# A minibinder at the sheet edge of phosphopantetheine adenylyltransferase

A phenylalanine projects from a helix beside an open β-strand edge in bacterial phosphopantetheine adenylyltransferase, an enzyme of coenzyme A biosynthesis. This surface was the target of a 65-residue minibinder.

Target sequence: MKRALTPGTFDPITSGHLDVITRAAQLVDEVVVAVAASPKKQPLFSLEERADLVCQATKHLSNVRVVPFDDLLVDFAEKMGATVVIKGLRAITDFEYEFQMTALNYQLNQALETLFIMSPPQYMYLSSSIVREIASLGGDVAQFVPECVNEALLKKFSA

Starting binder: QNFRPEYFFVIRVRGTLVIVPIEPGKTPKSLAPEQKELSREILDKLQKMGLLTKEEVDEFKRQIQ

A model of the two together, with the target as the first chain:
């Protein structure tokens, strides 16, 4: 049994995140999408909303489950029996930061590796924060997010 | 023919792996320019850090020309 974590805040999950989760599901026996319970910034969506949107977006993937976490990532990986963290990679500045973190995590637990899947060009500039910004200004984000997320953003900003 | 995505392996260093998806039946030369450039940037960074040799970097770069 090979189990991977795909960690993130997912505020909200984007088509870029879903691409990474989908590819991860093809590479391992089970993917745990780990939703950060306590992000540094006030999220647009509550933990319950973020986890539910990830569940809806990944319902078609039979080997994916969604679990909130509030632990150090290395400790959560051990709790879940995961030996690999899978993340998307969009830019060299992301790699520089992430490589420092993965090197430290590897020193803490040499049984845990990190796999970066390089994003295709259409998702290399896509982030949750850009999606939130466009949607808050009345822009159409349907092409950048799963349908359930597009609906949730419309509700969040209607009033 | 294989309907699963294929991957070009870029590096494995200190518990970190970077892979690039390739359409079935394609080669690393078919990668988008943005993906090739990011791959080169990562390889150059790791060479400067002493984690890859010049020979290793040159071999990877040949595959994505």
């Amino acid at each position: 049994m090979k189990r991977a974590l795909t960690p993130g805040t997912f505020d909200p999950i984007t088509s870029g995140h879903l691409d990474v989760i989908t590819r991860a599901a093809q590479l391992v026996d089970e993917v745990v999408v780990a939703v950060a319970a306590s992000p540094k910034k006030q999220p647009l969506f509550s933990l319950e909303e973020r986890a539910d949107l990830v569940c809806q977006a990944t319902k078609h993937l039979s080997n994916v489950r969604v679990v909130p976490f509030d632990d150090l990532l290395v400790d959560f990986a051990e709790k879940m029996g995961a030996t690999v963290v899978i993340k998307g990679l969009r830019a060299i500045t992301d790699f520089e930061y992430e490589f420092q973190m993965t090197a430290l995590n590897y020193q803490l637990n040499q049984a845990l590796e990190t796999l970066f899947i390089m994003s295709p060009p259409q998702y290399m500039y896509l982030s949750s924060s850009i999606v939130r910004e466009i949607a808050s200004l009345g822009g159409d984000v349907a092409q950048f997010v799963p349908e359930c997320v597009n609906e949730a953003l419309l509700k969040k900003f209607s009033a | 023919q294989n309907f699963r995505p294929e991957y070009f392996f870029v590096i494995r260093v200190r518990g970190t792996l970077v892979i690039v998806p390739i359409e079935p039946g394609k080669t690393p030369k078919s990668l988008a320019p943005e993906q090739k450039e990011l791959s080169r940037e990562i390889l150059d960074k790791l060479q400067k850090m002493g984690l890859l040799t010049k020979e290793e970097v040159d071999e990877f770069k040949r595959q994505i020309q």

In the starting model, binder residues Thr16, Leu46, Met49 and Leu51 surrounded that phenylalanine, the target's Phe99. The binder's second strand paired with the target strand running from Thr114 to Met118, and its first helix lay alongside.

All structures here were predicted, and every binding outcome was computed from them, not measured. Each variant was compared with the parent sequence, the best design up to that point, and its mutations were kept only if it ranked higher.

## Y7N

The binder's Tyr7, in a loop, rested against target Leu27. As a result of Y7N, predicted affinity increased, and the variant became the parent sequence. Asn7 made no lasting contact, but binder Arg14 now reached target Tyr106. The benefit may have come indirectly, from a change in how the binder settled.

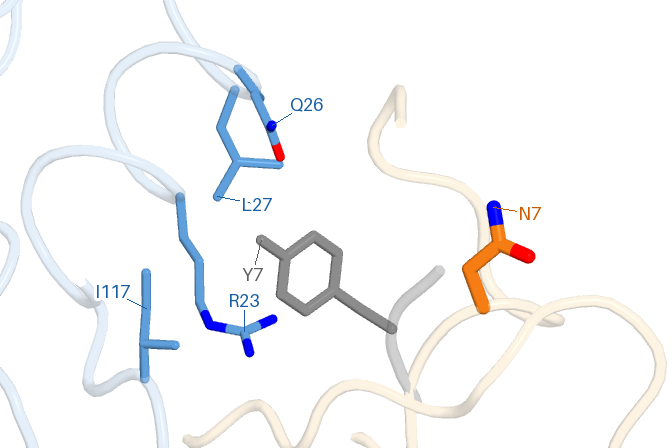
Y7N near target Arg23, Gln26 and Leu27, with the old side chain gray, the new one orange and target residues blue. The close-ups each come from a single predicted structure, whose polar contacts are dashed; some don't hold up in repeat predictions, and the text doesn't count them.

## G15L+I19L

The binder's Gly15 shared a backbone hydrogen bond with target Thr114, while its Ile19, on the paired strand, lay against target Leu115 and Ile117. The thing to know about G15L+I19L is that it left the predicted interaction about as strong as before. Leu15 reached target Tyr106 and Glu113, whereas Leu19 kept only its backbone bonds. A gain and a loss may have cancelled.

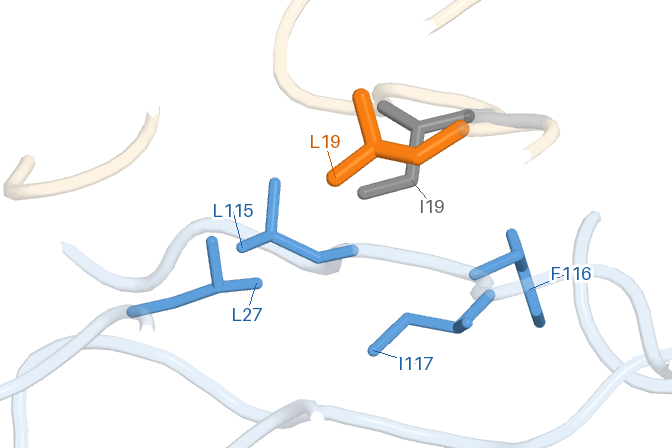
I19L beside target Leu115 and Ile117.

## I19V

Besides its side-chain packing, binder Ile19 formed backbone hydrogen bonds with target Phe116 and Met118. Under I19V, computed affinity hardly moved. Valine preserved all these contacts, suggesting that a smaller β-branched side chain, also well suited to a strand, was sufficient.

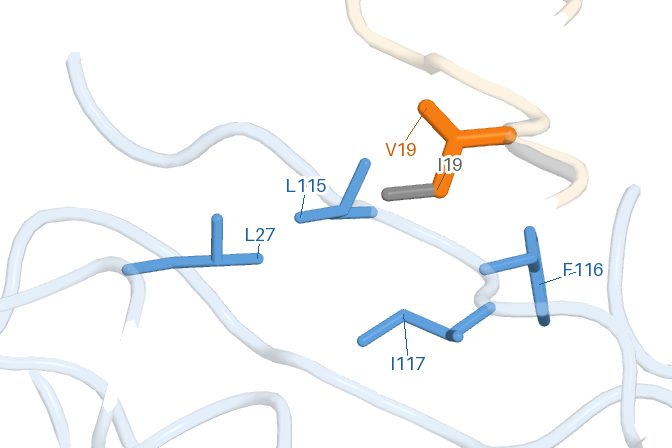
I19V beside target Leu115, Phe116 and Ile117.

## M49K

Met49, on the binder's first helix, leaned on target Phe99. Seemingly, the M49K variant's predicted affinity was far lower than that of the parent sequence. The complex could not be modelled reliably, so its contacts are unknown. A charged amine was probably a poor substitute for a nonpolar thioether against the ring.

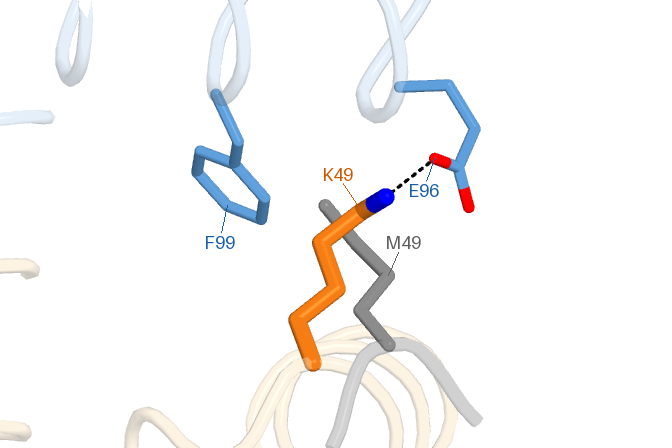
M49K near target Glu96 and Phe99.

## Q1H+R14Y

The binder's Gln1 grazed target Gln26, and its Arg14 lay against target Tyr106. For Q1H+R14Y, the binding prediction was a large loss relative to the parent sequence. Neither new residue held a steady contact. Tyrosine may have fitted poorly in the turn between the binder's strands, but either mutation could have been responsible.

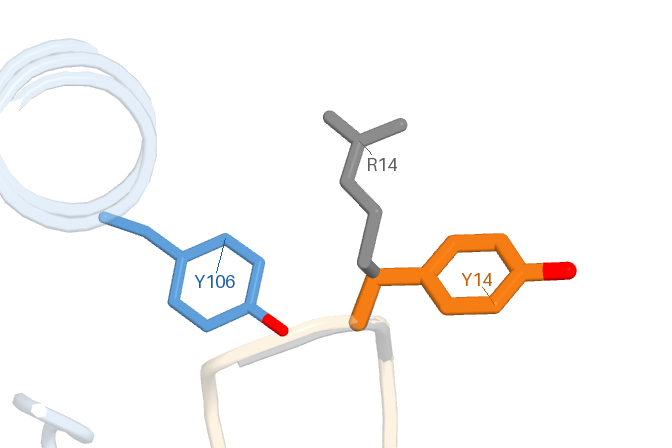
R14Y near target Tyr106.

## I19H

Binder Ile19 covered the target's nonpolar Leu115 and Ile117. As a result of I19H, predicted affinity fell sharply. Histidine kept the backbone bonds and touched Leu115 but lost Ile117, and binder Val18 parted from target Phe95. A flat, polar ring apparently could not replace an aliphatic group here, even with the strands still paired.

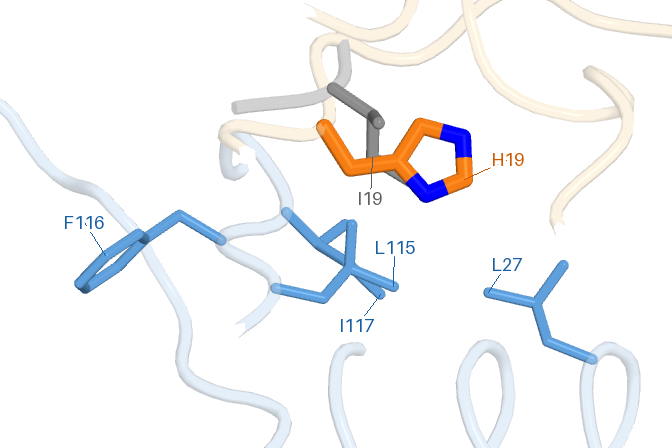
I19H beside target Leu115 and Ile117.

## M49E

Binder Met49 formed part of the cover over target Phe99. The thing to know about M49E is that it greatly weakened the modelled interaction. Glu49 found no steady partner, binder Val13 also left Phe99, and binder Val18 and Leu46 lost target Phe95. Together with the lysine result, this suggested that the aromatic patch disfavored either charge at this position.

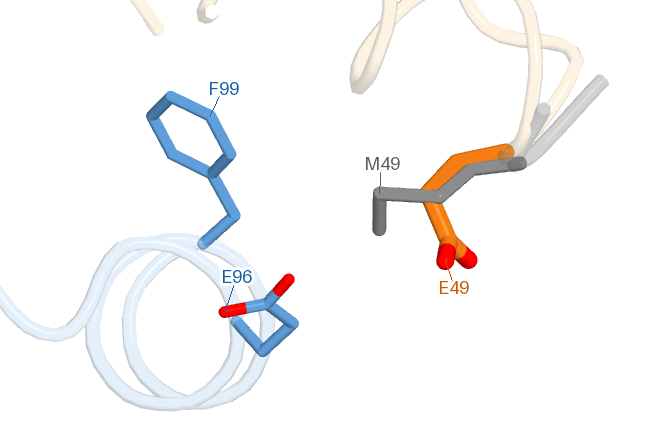
M49E near target Glu96 and Phe99.

## R14P

Arg14, in the turn before the binder's paired strand, touched target Tyr106. Under R14P, predicted affinity moved upward, and the mutation joined the parent sequence. Proline only brushed Tyr106, while the binder's first helix gained contacts with target Ile92, Pro121 and Met124, although some packing elsewhere was lost. Its restricted backbone may have set the turn in a favorable shape.

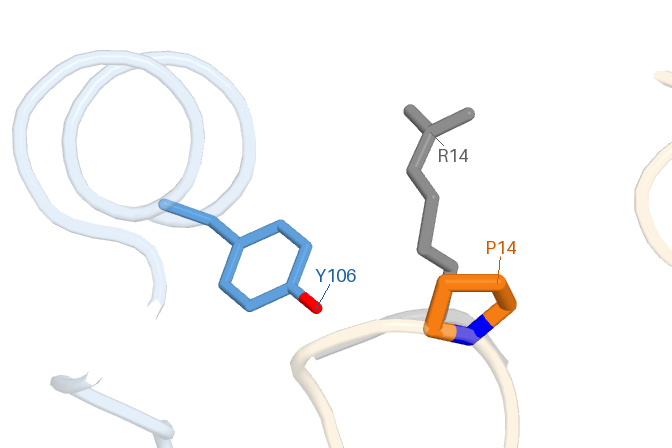
R14P near target Tyr106.

## E41F

Glu41, on the binder's first helix, rested on target Ile92. Seemingly, the E41F variant's computed affinity matched that of the parent sequence. Phe41 made no persistent contact, so the added hydrophobic surface probably had little to bury itself against.

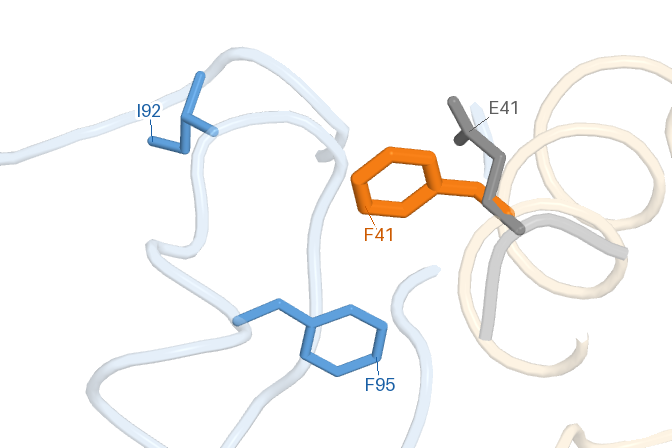
E41F near target Ile92 and Phe95.

## P5L+E41Q

Binder Pro5 had no regular partner on the target, while binder Glu41 touched target Ile92. For P5L+E41Q, the binding prediction was a gain over the parent sequence, and both mutations were kept. Gln41 retained Ile92, and Leu5 skimmed target Leu27. The binder's Asn2 gained a backbone hydrogen bond to target Lys2, and its Phe3 settled against target Lys2 and Val84. Removing proline may have freed the amino terminus to dock, though neither mutation was tested alone.

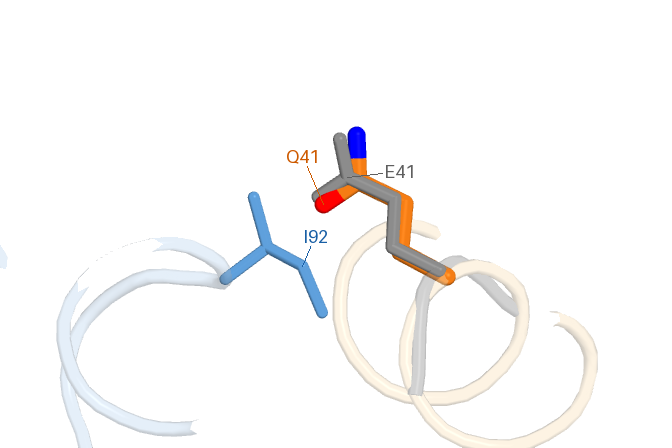
E41Q beside target Ile92.

## L38V

Leu38, on the binder's first helix, sat among target Arg90, Ala91, Ile92 and Met118. After L38V, predicted affinity held. Valine kept Ala91 and Met118 and added target Met124, while binder Val18 regained target Phe95. This repacking may have offset the shorter reach.

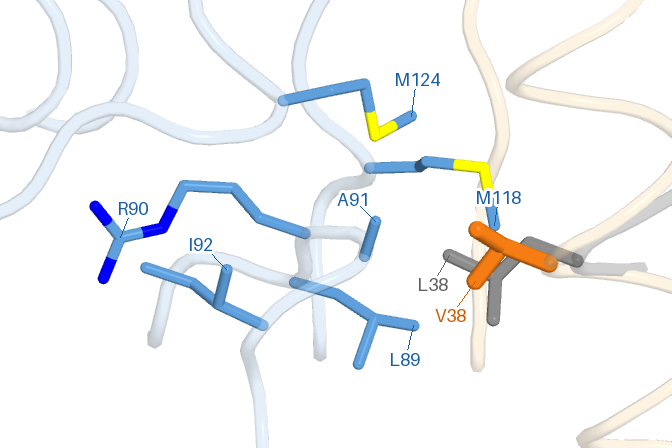
L38V among target Arg90, Ala91, Ile92, Met118 and Met124.

## G15E+I42V

The binder's Gly15 bonded to the backbone of target Thr114, and its helical Ile42 touched target Leu89 and Phe95. The thing to know about G15E+I42V is that it weakened the predicted interaction. Glu15 lay against target Phe99 and Tyr106 but lost the backbone bond, and Val42 kept only Phe95. A disturbed turn, a charge beside aromatic rings or thinner helix packing could each have contributed.

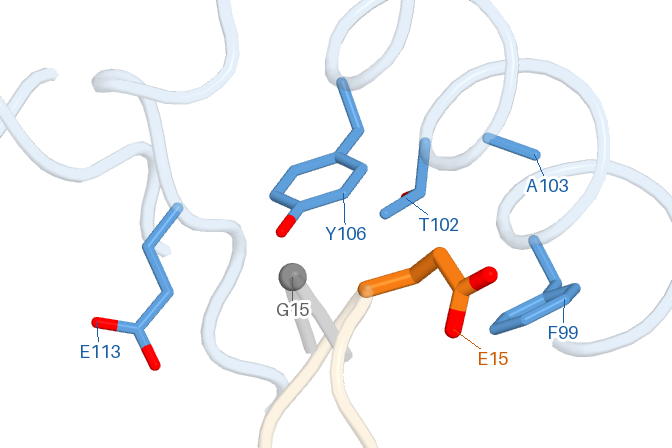
G15E near target Phe99, Tyr106 and Glu113.

## V18I

Val18, on the binder's paired strand, faced target Phe116. Under V18I, modelled affinity stayed about level. Isoleucine touched both Phe116 and target Phe95, so there appeared to be room for an extra methyl group but little reward for it.

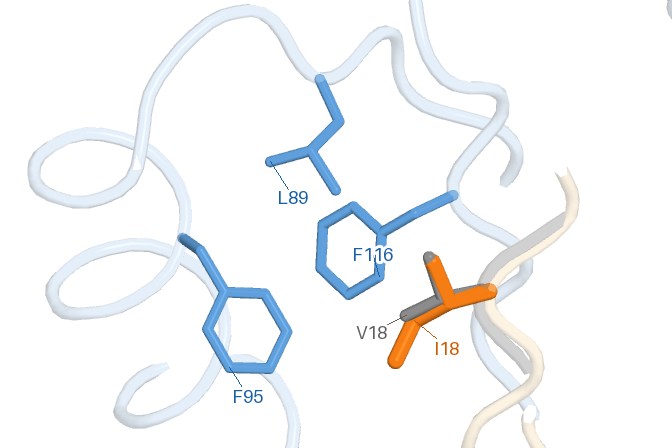
V18I among target Leu89, Phe95 and Phe116.

## F60Y

Phe60, on the binder's second helix, had no sustained contact with the target. The F60Y variant's predicted affinity seemed the same as that of the parent sequence. Tyr60 also stayed clear of the interface, which probably explains why its hydroxyl mattered so little.

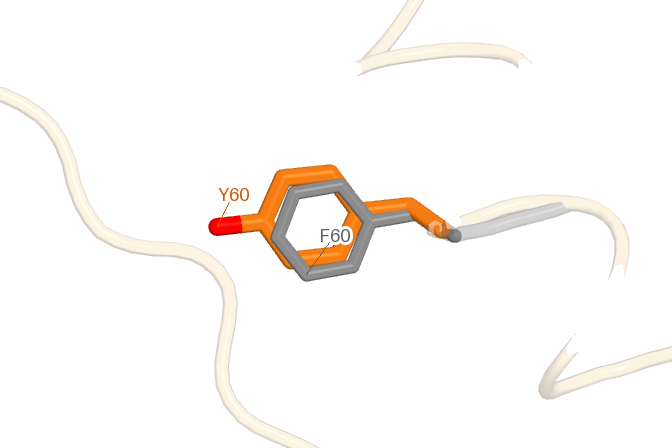
F60Y, with no target residue close enough to be drawn.

## I19W

Binder Ile19 still spanned target Leu115 and Ile117. For I19W, the binding prediction was a loss relative to the parent sequence. Tryptophan kept the backbone bonds and Ile117 but exchanged Leu115 for target Leu27. Binder Asn2, Phe3 and Phe8 lost their respective contacts with target Lys2, Leu115 and Leu27, suggesting that the bulky indole displaced its neighbors.

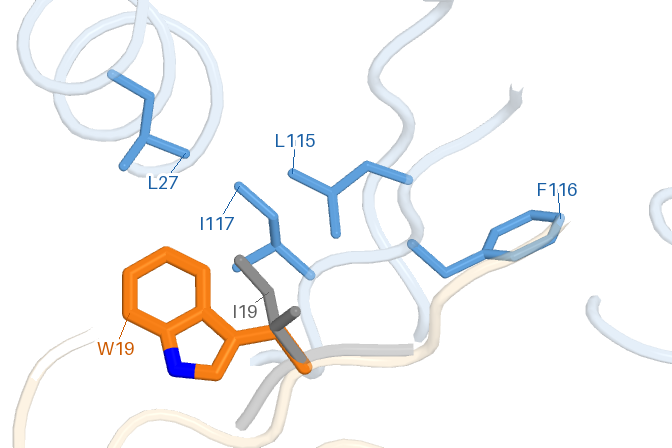
I19W among target Leu27, Leu115 and Ile117.

## L17W

Binder Leu17 engaged target Thr114 and Phe116 through backbone hydrogen bonds. After L17W, computed affinity held. Tryptophan preserved those bonds and added contact with target Leu115, implying that this position contributed mainly through its backbone.

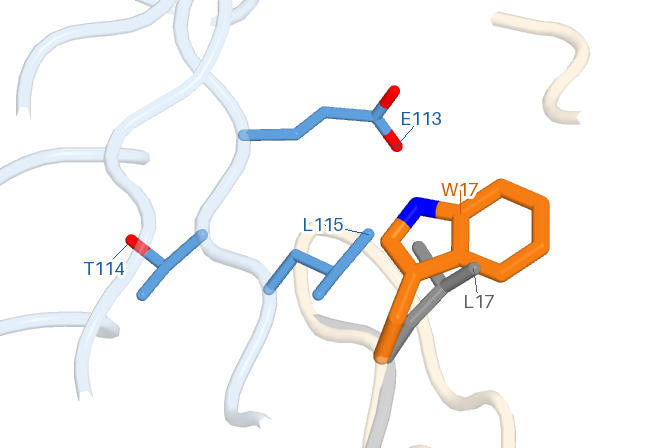
L17W beside target Glu113, Thr114 and Leu115.

## R4Y+P14D

The binder's Arg4 made glancing contact with target Gln26 and Leu27, as its Pro14 did with target Tyr106. The thing to know about R4Y+P14D is that it severely weakened the predicted interaction. Neither replacement engaged the target steadily, and binder Asn2 and Gln35 lost target Lys2 and Pro121, respectively. Giving up the favorable proline plausibly contributed, but its share could not be separated from that of R4Y.

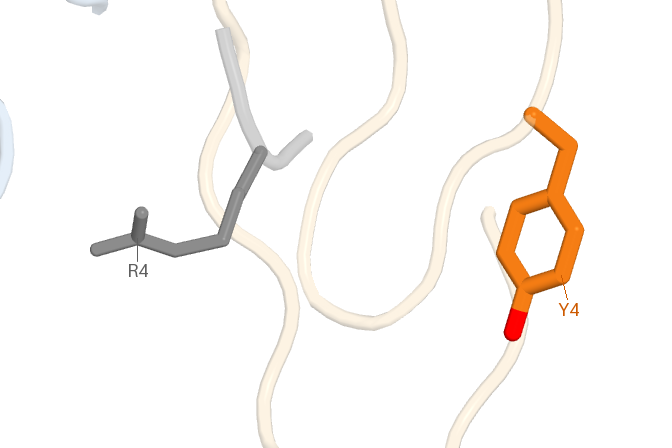
R4Y, with the old binder laid onto the new pose and no target residue close enough to be drawn.

## A32D

Ala32, in the loop before the binder's first helix, touched target Pro121. Under A32D, predicted affinity did not appreciably move. Aspartate kept the contact, perhaps with its charge turned toward solvent.

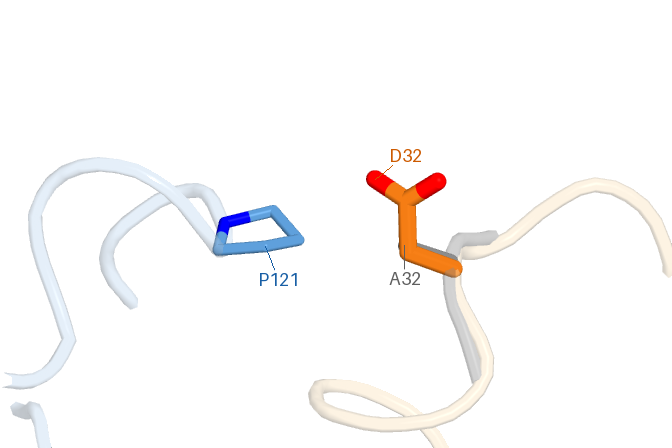
A32D beside target Pro121.

## The resulting design and what the target favors

The best design was the parent sequence established by P5L+E41Q. It carried P5L+Y7N+R14P+E41Q, was predicted to bind far better than the start, and had a confidently modelled interface.

Final binder: QNFRLENFFVIRVPGTLVIVPIEPGKTPKSLAPEQKELSRQILDKLQKMGLLTKEEVDEFKRQIQ

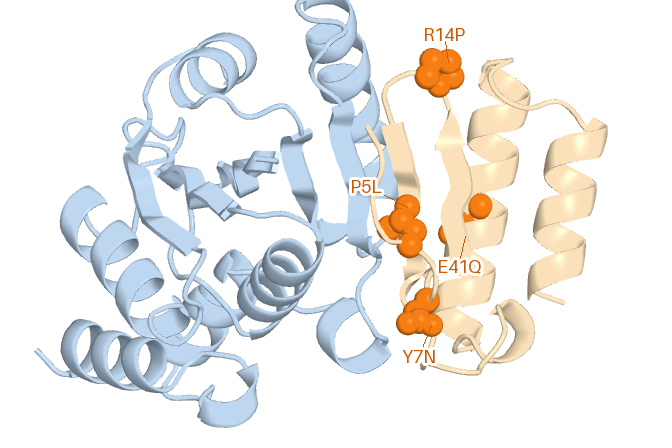
The final complex, with the target pale blue, the binder pale orange and the side chains that differ from the start as orange spheres.

The predictions favor a binder that extends the target's sheet, with backbone hydrogen bonds from binder positions 15, 17 and 19 to target Thr114, Phe116 and Met118. Position 19 suits a compact aliphatic side chain, such as isoleucine or valine, over target Leu115 and Ile117. The target's Phe95 and Phe99 call for a nonpolar cover, supplied here largely by binder Val13, Ile42, Leu46, Met49 and Leu51 and bordered by a salt bridge from binder Lys45 to target Glu96.

Around this core, the predictions favor proline at binder position 14, asparagine at 7, and leucine at 5 together with glutamine at 41. Positions 17, 18, 32, 38 and 60 tolerated the replacements tried without clear gain. The changes most clearly to avoid are a charge at position 49 and a polar or bulky ring at position 19.